Nanobody mutations against a CcdB toxin

The target is the toxin CcdB from Rhodobacterales, possibly just one domain of it. The site consists mostly of beta strands, with adjoining loops and a little helix.

Target sequence: MQKFDVFKIGADLYLVVQAQHLLDLNTVVLVPILPSDALPPLRPLTIDIQIEGDPYRIRAHMPLTVDAQLLRHLKPVHQLSPEEGQNVMDGLNTILWGL

Starting nanobody: QVQLQESGGGLVQAGGSLRLSCAVSGSGFSIKGMDWYRQAPGKQRELVASLSSGGRTDYADSVKGRFTITRDNAKNTVYLQMNSLKPEDTAVYYCHAYITYYDDPNYLREYWGQGTQVTVSS

Computed backbone of the complex, before any changes:
Amino acid sequence: MQKFDVFKIGADLYLVVQAQHLLDLNTVVLVPILPSDALPPLRPLTIDIQIEGDPYRIRAHMPLTVDAQLLRHLKPVHQLSPEEGQNVMDGLNTILWGL
Amino acid sequence: QVQLQESGGGLVQAGGSLRLSCAVSGSGFSIKGMDWYRQAPGKQRELVASLSSGGRTDYADSVKGRFTITRDNAKNTVYLQMNSLKPEDTAVYYCHAYITYYDDPNYLREYWGQGTQVTVSS
């Protein structure tokens, strides 16, 4: 499991945003990913990406927590590029720090 | 505490149909998604069907077109309609749910039922 891995949990997609050196903890912080047509954009707090050619929207301002055990038997289905990862972190930093 | 209870398993001939039910009991929670998994002898547990809170569904390729997942929100119950059953569908079927509690809405938790046996004879 790596930072910016995308997991499919049931029918829904989630992005790992927890720092890499903290990923052996018992909990993992995620942000939800929805199809682009499921929610309108809320810039700069949403980030648009493509997974296998399909458009998705990351809701960087809506973190949630899961038990790490939920993810350990799953394989990631995608990983963000460094630029996409930075855009997600910018969205999180906007909500946390007002920057 | 949230509890999941499966029902509707049994023995059926190939080509037949079964409807599994999973009732979710408890208070103070919101269901974020519900799934059916199955585990055949000697195999790993596999995802069969998923239903998100927004109504999105997903199916394993091996059951697509034959199985349908639905939910009755008034009863907090999810169903798996299984049509055109094959011997390869023989497994223990598990209900699985993703839940948040109203007093901890940003902590997504998983719950499993105990399973119900489905046996498809040729």

Every structure and outcome here is a computed prediction, and none comes from an experiment. Numbering runs sequentially along each chain, with no antibody scheme applied.

The nanobody's CDR2 meets the target's Lys8 to Asp12 turn, while CDR3 lies along target Leu64 to Asp67 and reaches Leu70. Mutations are always in the nanobody, and each variant is compared with the baseline, meaning the best design so far.

The first variant is Ser52Gly + Glu110Gln. Ser52 only grazes target Ala11 and Asp12, and Glu110 rests against target Leu70. The pair comes out ahead in the prediction and becomes the baseline. Both positions keep their contacts, while nanobody Ser53 gains a backbone hydrogen bond to target Asp12 and nanobody Arg56 reaches target Pro35. Glycine may let CDR2 settle closer, though neither mutation is tested alone.

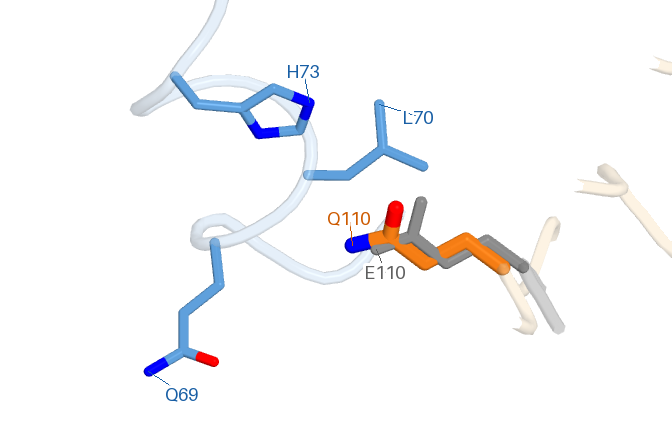
Glu110Gln near target Gln69, Leu70 and His73, with the old side chain gray, the new one orange and target residues blue. Each close-up shows one of several predicted models, with close polar atoms joined by dashes; the text counts only contacts that most of the models share.

Leu108Tyr replaces a leucine that lies against target Leu64 and Val66 and shares a backbone hydrogen bond with Thr65. The result is a large predicted loss. No reliable binding mode emerges, perhaps because a rigid ring fits this hydrophobic patch poorly.

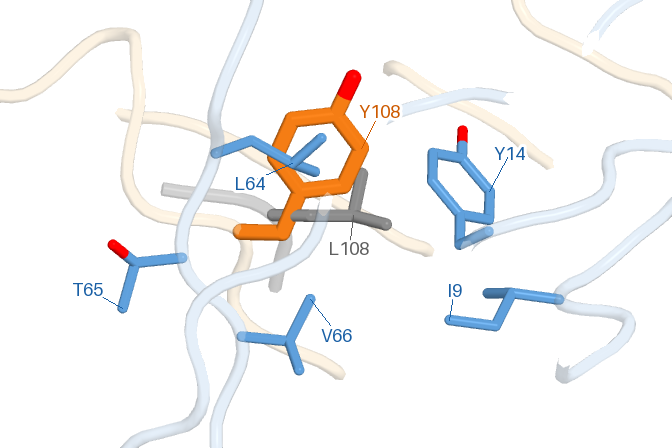
Leu108Tyr with target Ile9, Tyr14 and Leu64 to Val66.

In Leu51Met + Ser53Pro, the old leucine brushes target Ala11 and the serine hydrogen bonds to target Asp12. This variant badly underperforms in silico, and its placement is uncertain. Proline lacks both a hydroxyl and a backbone NH, making it the likelier culprit, but methionine could contribute.

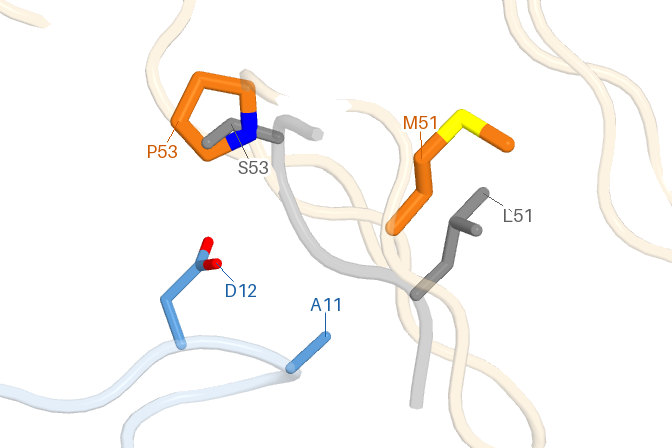
Leu51Met + Ser53Pro beside target Ala11 and Asp12.

Gly52Arg + Arg56Lys changes the glycine near target Ala11 and Asp12, along with the arginine that forms a salt bridge to Asp12 and touches Pro35. It is expected to hurt considerably. With no dependable complex to inspect, crowding at 52 and weaker pairing by lysine are both only guesses.

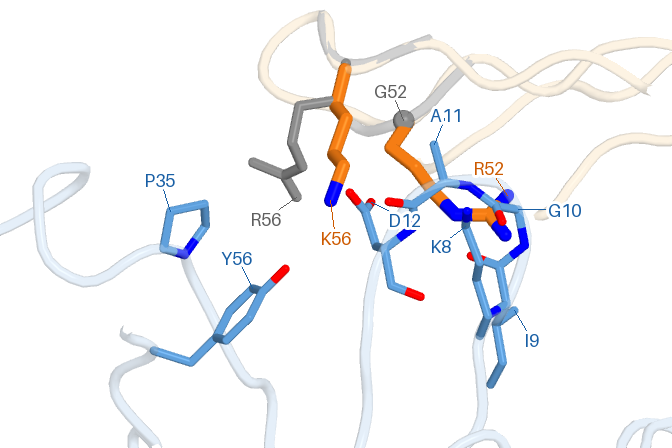
Gly52Arg + Arg56Lys laid onto the baseline pose, near target Lys8 to Asp12, Pro35 and Tyr56.

Asn106His alters a residue whose backbone hydrogen bonds to that of target Thr65. The variant falls far behind in the prediction and has no convincing docked position. Histidine could make the same bond, so the contacts do not explain this.

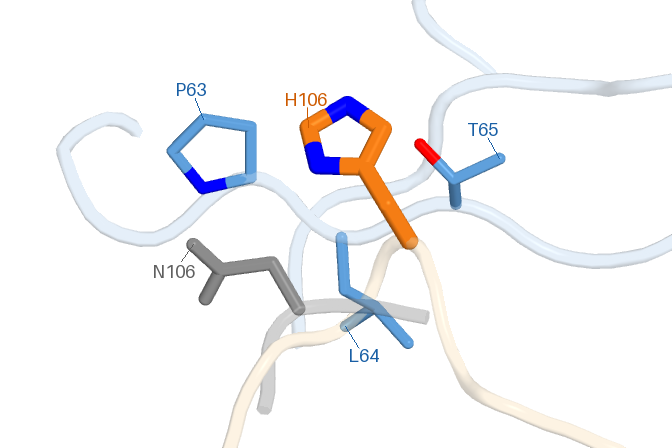
Asn106His laid onto the baseline pose, beside target Pro63, Leu64 and Thr65.

Next is Gly52Leu + Gln110Phe, at the glycine skirting target Ala11 and Asp12 and the glutamine against target Leu70. The predicted loss is large, with no well-defined complex. Both substitutions tried for Gly52 add bulk, which suggests limited room, although each comes with a second mutation.

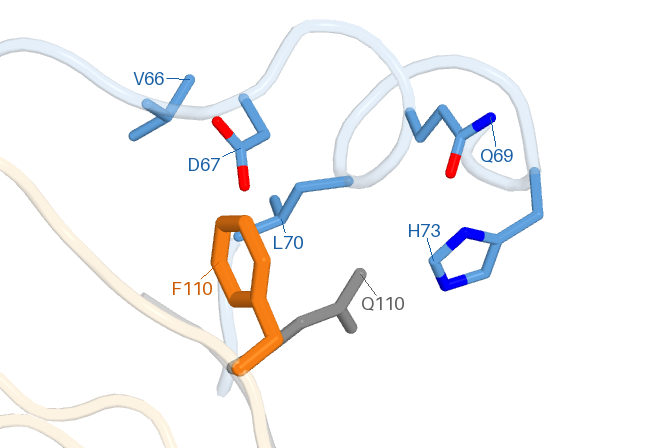
Gln110Phe laid onto the baseline pose, near target Val66, Asp67, Gln69, Leu70 and His73.

Asp35Phe + Leu51Asp + Leu108Asn combines two positions that skim target Gly10 and Ala11 with the leucine covering target Leu64 and Val66. It underperforms severely in silico and cannot be placed reliably. Asparagine may suit that nonpolar patch poorly, and the other mutations could disturb the nanobody's own packing.

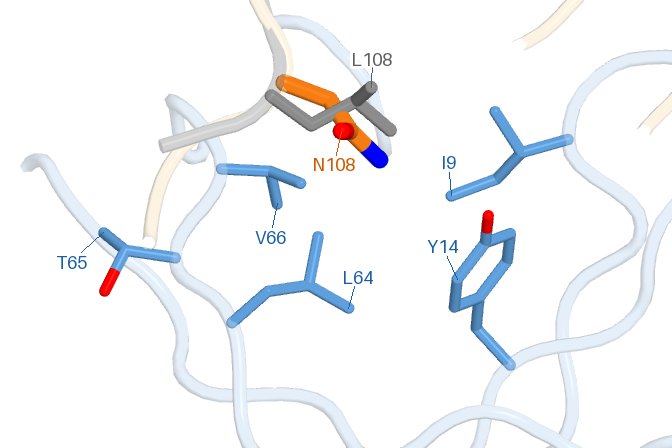
Leu108Asn laid onto the baseline pose, with target Ile9, Tyr14 and Leu64 to Val66.

Ser50Met swaps out a serine nestled against target Gly10 and Ala11. This is expected to hurt a great deal. The binding mode becomes uncertain, plausibly because the turn sits too close to admit a long side chain.

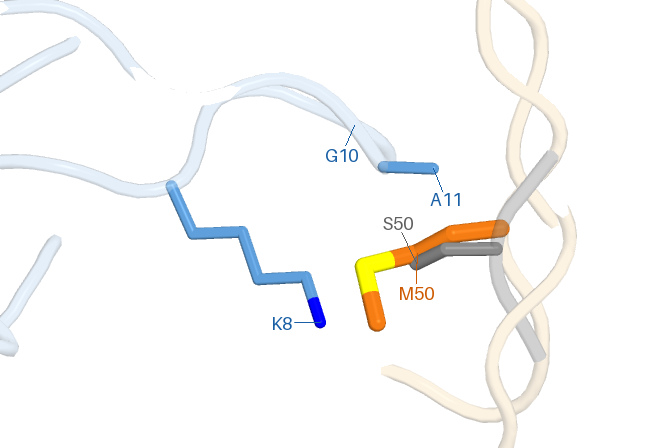
Ser50Met next to target Lys8, Gly10 and Ala11.

Ser53Asn + Tyr107Phe involves the serine bonded to target Asp12 and a tyrosine that lies across target Thr27 and Thr65 to Asp67, hydrogen bonding to Asp67. The pair comes out behind in the prediction. Asn53 keeps only the backbone bond, and Phe107 retains most of the packing but loses Asp67. Either missing hydroxyl could account for the decline.

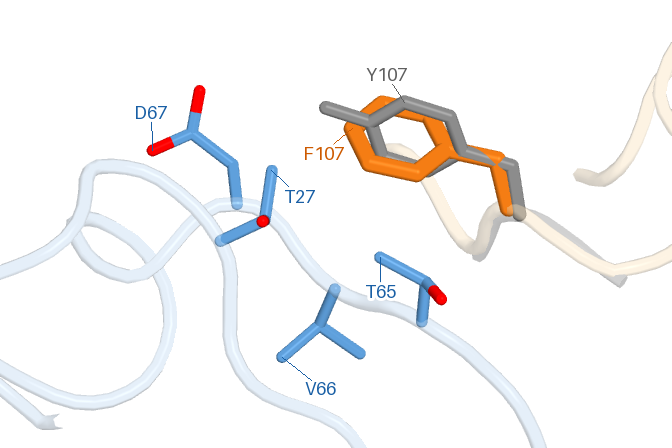
Tyr107Phe with target Thr27, Thr65, Val66 and Asp67.

Tyr98Ile replaces a ring touching target Ile9 and Leu70, and it gives a predicted loss. Isoleucine reaches only Ile9, and new contact between nanobody Leu108 and target Tyr14 does not compensate. The side chain is probably too short.

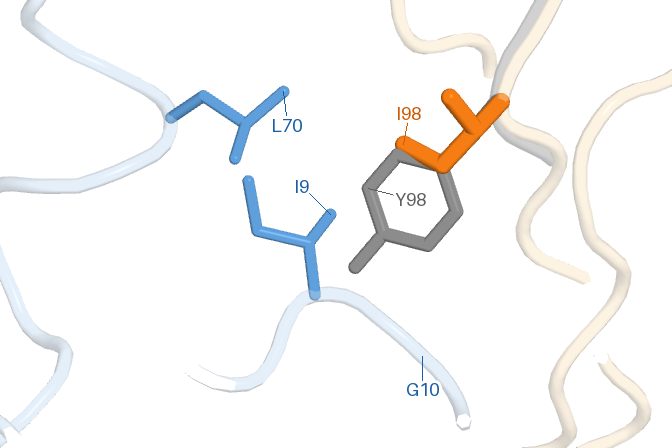
Tyr98Ile near target Ile9, Gly10 and Leu70.

Met34Arg changes a CDR1 residue with no consistent target contact. The variant lands far behind in the prediction, without a trustworthy pose. Interface contacts offer no explanation, but this position usually points into the nanobody core, where a charge would be disruptive.

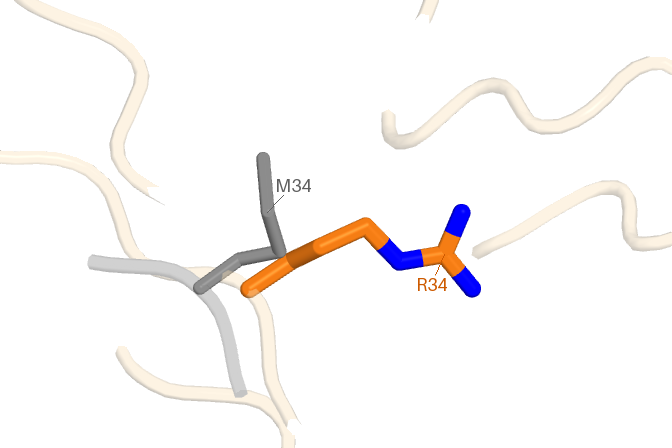
Met34Arg, with no target residue close enough to draw.

Tyr98Arg returns to the tyrosine against target Ile9 and Leu70. It outperforms the baseline in silico and replaces it. Arginine gives up Leu70 but still touches Ile9, hydrogen bonds to its backbone and forms a salt bridge with target Asp12. Nanobody Ser50 and Asp58 gain contacts with target Ala11, while Leu108 slips off target Leu64. A long, positive side chain seems well matched to this acidic turn.

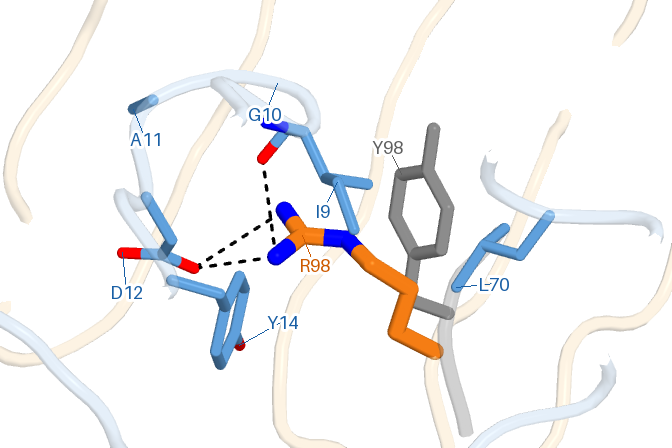
Tyr98Arg with target Ile9 to Asp12, Tyr14 and Leu70.

Ser50Ala + Leu108Arg takes away the serine now hydrogen bonded to the target Ala11 backbone and the leucine against target Val66. A large predicted loss follows. Ala50 keeps its packing but not that bond. Arg108 keeps the backbone pairing and reaches target Tyr14 and Leu64, but leaves Val66. Meanwhile nanobody Arg98 loses its hydrogen bond and salt bridge, so disruption around the turn may outweigh the new contacts.

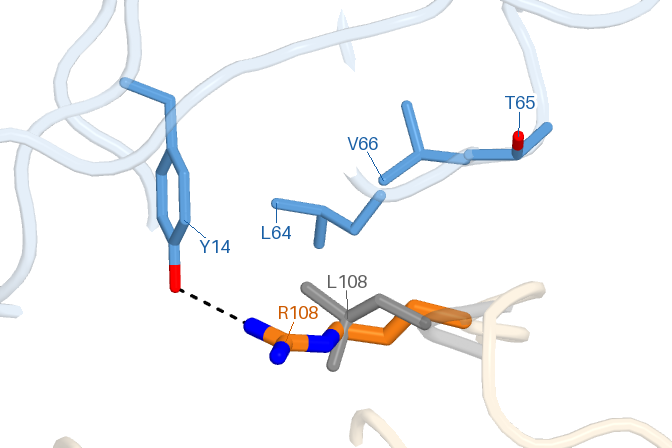
Leu108Arg with target Tyr14, Leu64, Thr65 and Val66.

In Pro105Asn + Leu108Met + Gln110Glu, the proline lightly touches target Leu64, the leucine meets Thr65 and Val66, and the glutamine meets Leu70. Together they give a predicted gain and form the new baseline. Asn105 stays peripheral. Met108 spans target Tyr14, Leu64 and Val66 with its backbone bond intact, and the restored Glu110 adds a hydrogen bond to target Gln69. Flexible methionine may fill the patch better, but the credit cannot be divided. Glutamate's return also hints that the earlier gain owed more to Gly52.

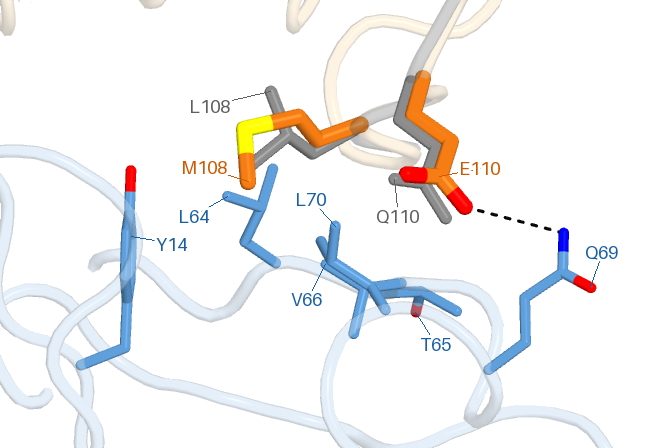
Leu108Met + Gln110Glu with target Tyr14, Leu64 to Val66, Gln69 and Leu70.

Tyr107Pro removes the ring that contacts target Thr65 and hydrogen bonds to Asp67. It is expected to hurt. Proline touches target Thr27 and Thr65 to Asp67, and nanobody Met108 and Arg109 gain contacts around target Asp67 and Leu70. However, the tyrosine's hydrogen bond disappears, as do the nanobody Asn106 bond to target Thr65 and the Met108 contact with target Tyr14. Those seem to be worth more than their replacements.

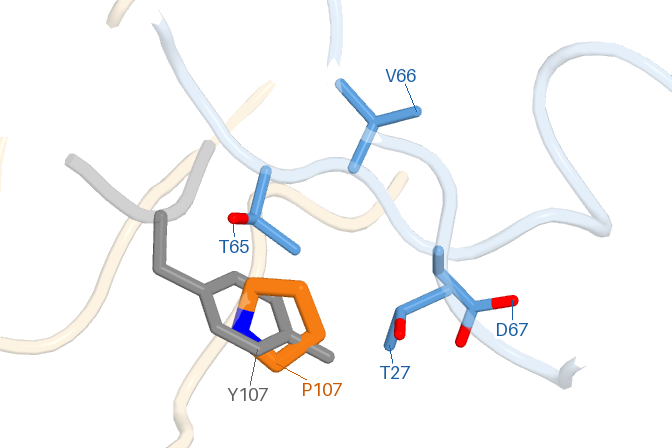
Tyr107Pro with target Thr27 and Thr65 to Asp67.

Arg98Asn shortens the side chain engaging target Ile9 and Asp12. The variant comes out far behind in the prediction. Asparagine only grazes target Ile9 and Leu70, and nanobody Ser50, Ser53 and Asp58 all lose contacts at the turn. This suggests that arginine also helps hold CDR2 in place.

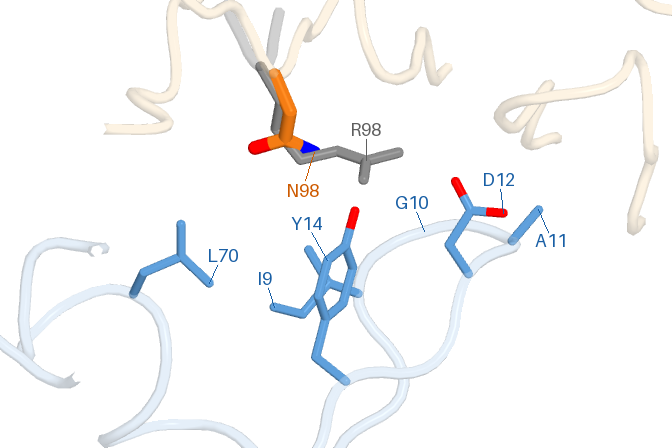
Arg98Asn near target Ile9 to Asp12, Tyr14 and Leu70.

Asp58Ser changes an aspartate that forms a salt bridge with target Lys8 and touches Ala11. The prediction is essentially unchanged, and the baseline stays. Serine hydrogen bonds to Lys8 and still touches Ala11, so a neutral polar group appears sufficient.

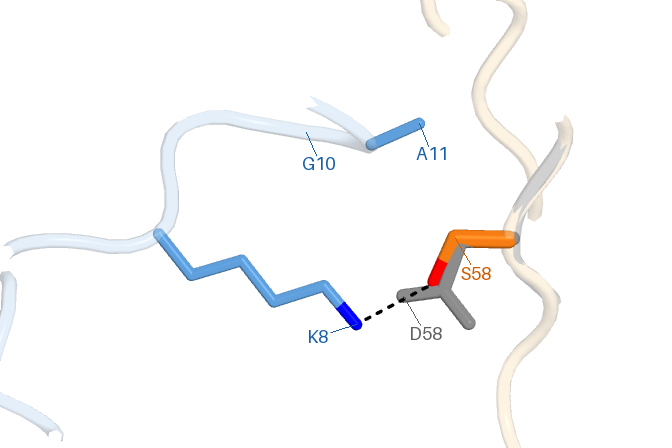
Asp58Ser beside target Lys8, Gly10 and Ala11.

The best design is therefore Ser52Gly + Tyr98Arg + Pro105Asn + Leu108Met, with position 110 back at glutamate. It far outperforms the start in silico, although its modelled interface is only moderately confident.

Final nanobody: QVQLQESGGGLVQAGGSLRLSCAVSGSGFSIKGMDWYRQAPGKQRELVASLGSGGRTDYADSVKGRFTITRDNAKNTVYLQMNSLKPEDTAVYYCHARITYYDDNNYMREYWGQGTQVTVSS

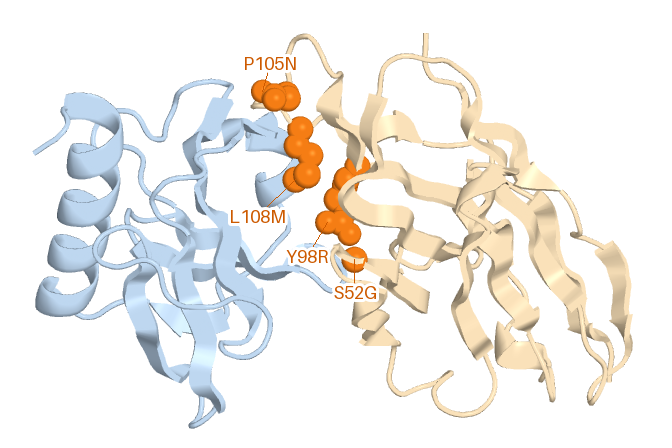
The final complex, with the target pale blue, the nanobody pale orange and side chains that differ from the start as orange spheres.

The predictions favor a binder that grips both the target's Lys8 to Asp12 turn and its Leu64 to Asp67 strand. At the turn, they favor arginine at nanobody 98, small residues at 50 and 52, and keeping Ser53 and Arg56 as partners for target Asp12. Position 58 accepts aspartate or serine opposite target Lys8. Along the strand, they favor backbone pairing through nanobody Asn106 and position 108, Tyr107 facing target Asp67, a flexible nonpolar side chain at 108, and glutamate or glutamine at 110. They disfavor bulk at 50, shorter side chains at 98, histidine at 106, proline at 107, tyrosine at 108 and arginine at 34. Bulk at 52, proline at 53 and polar residues at 108 also look risky, though these appear only in combinations.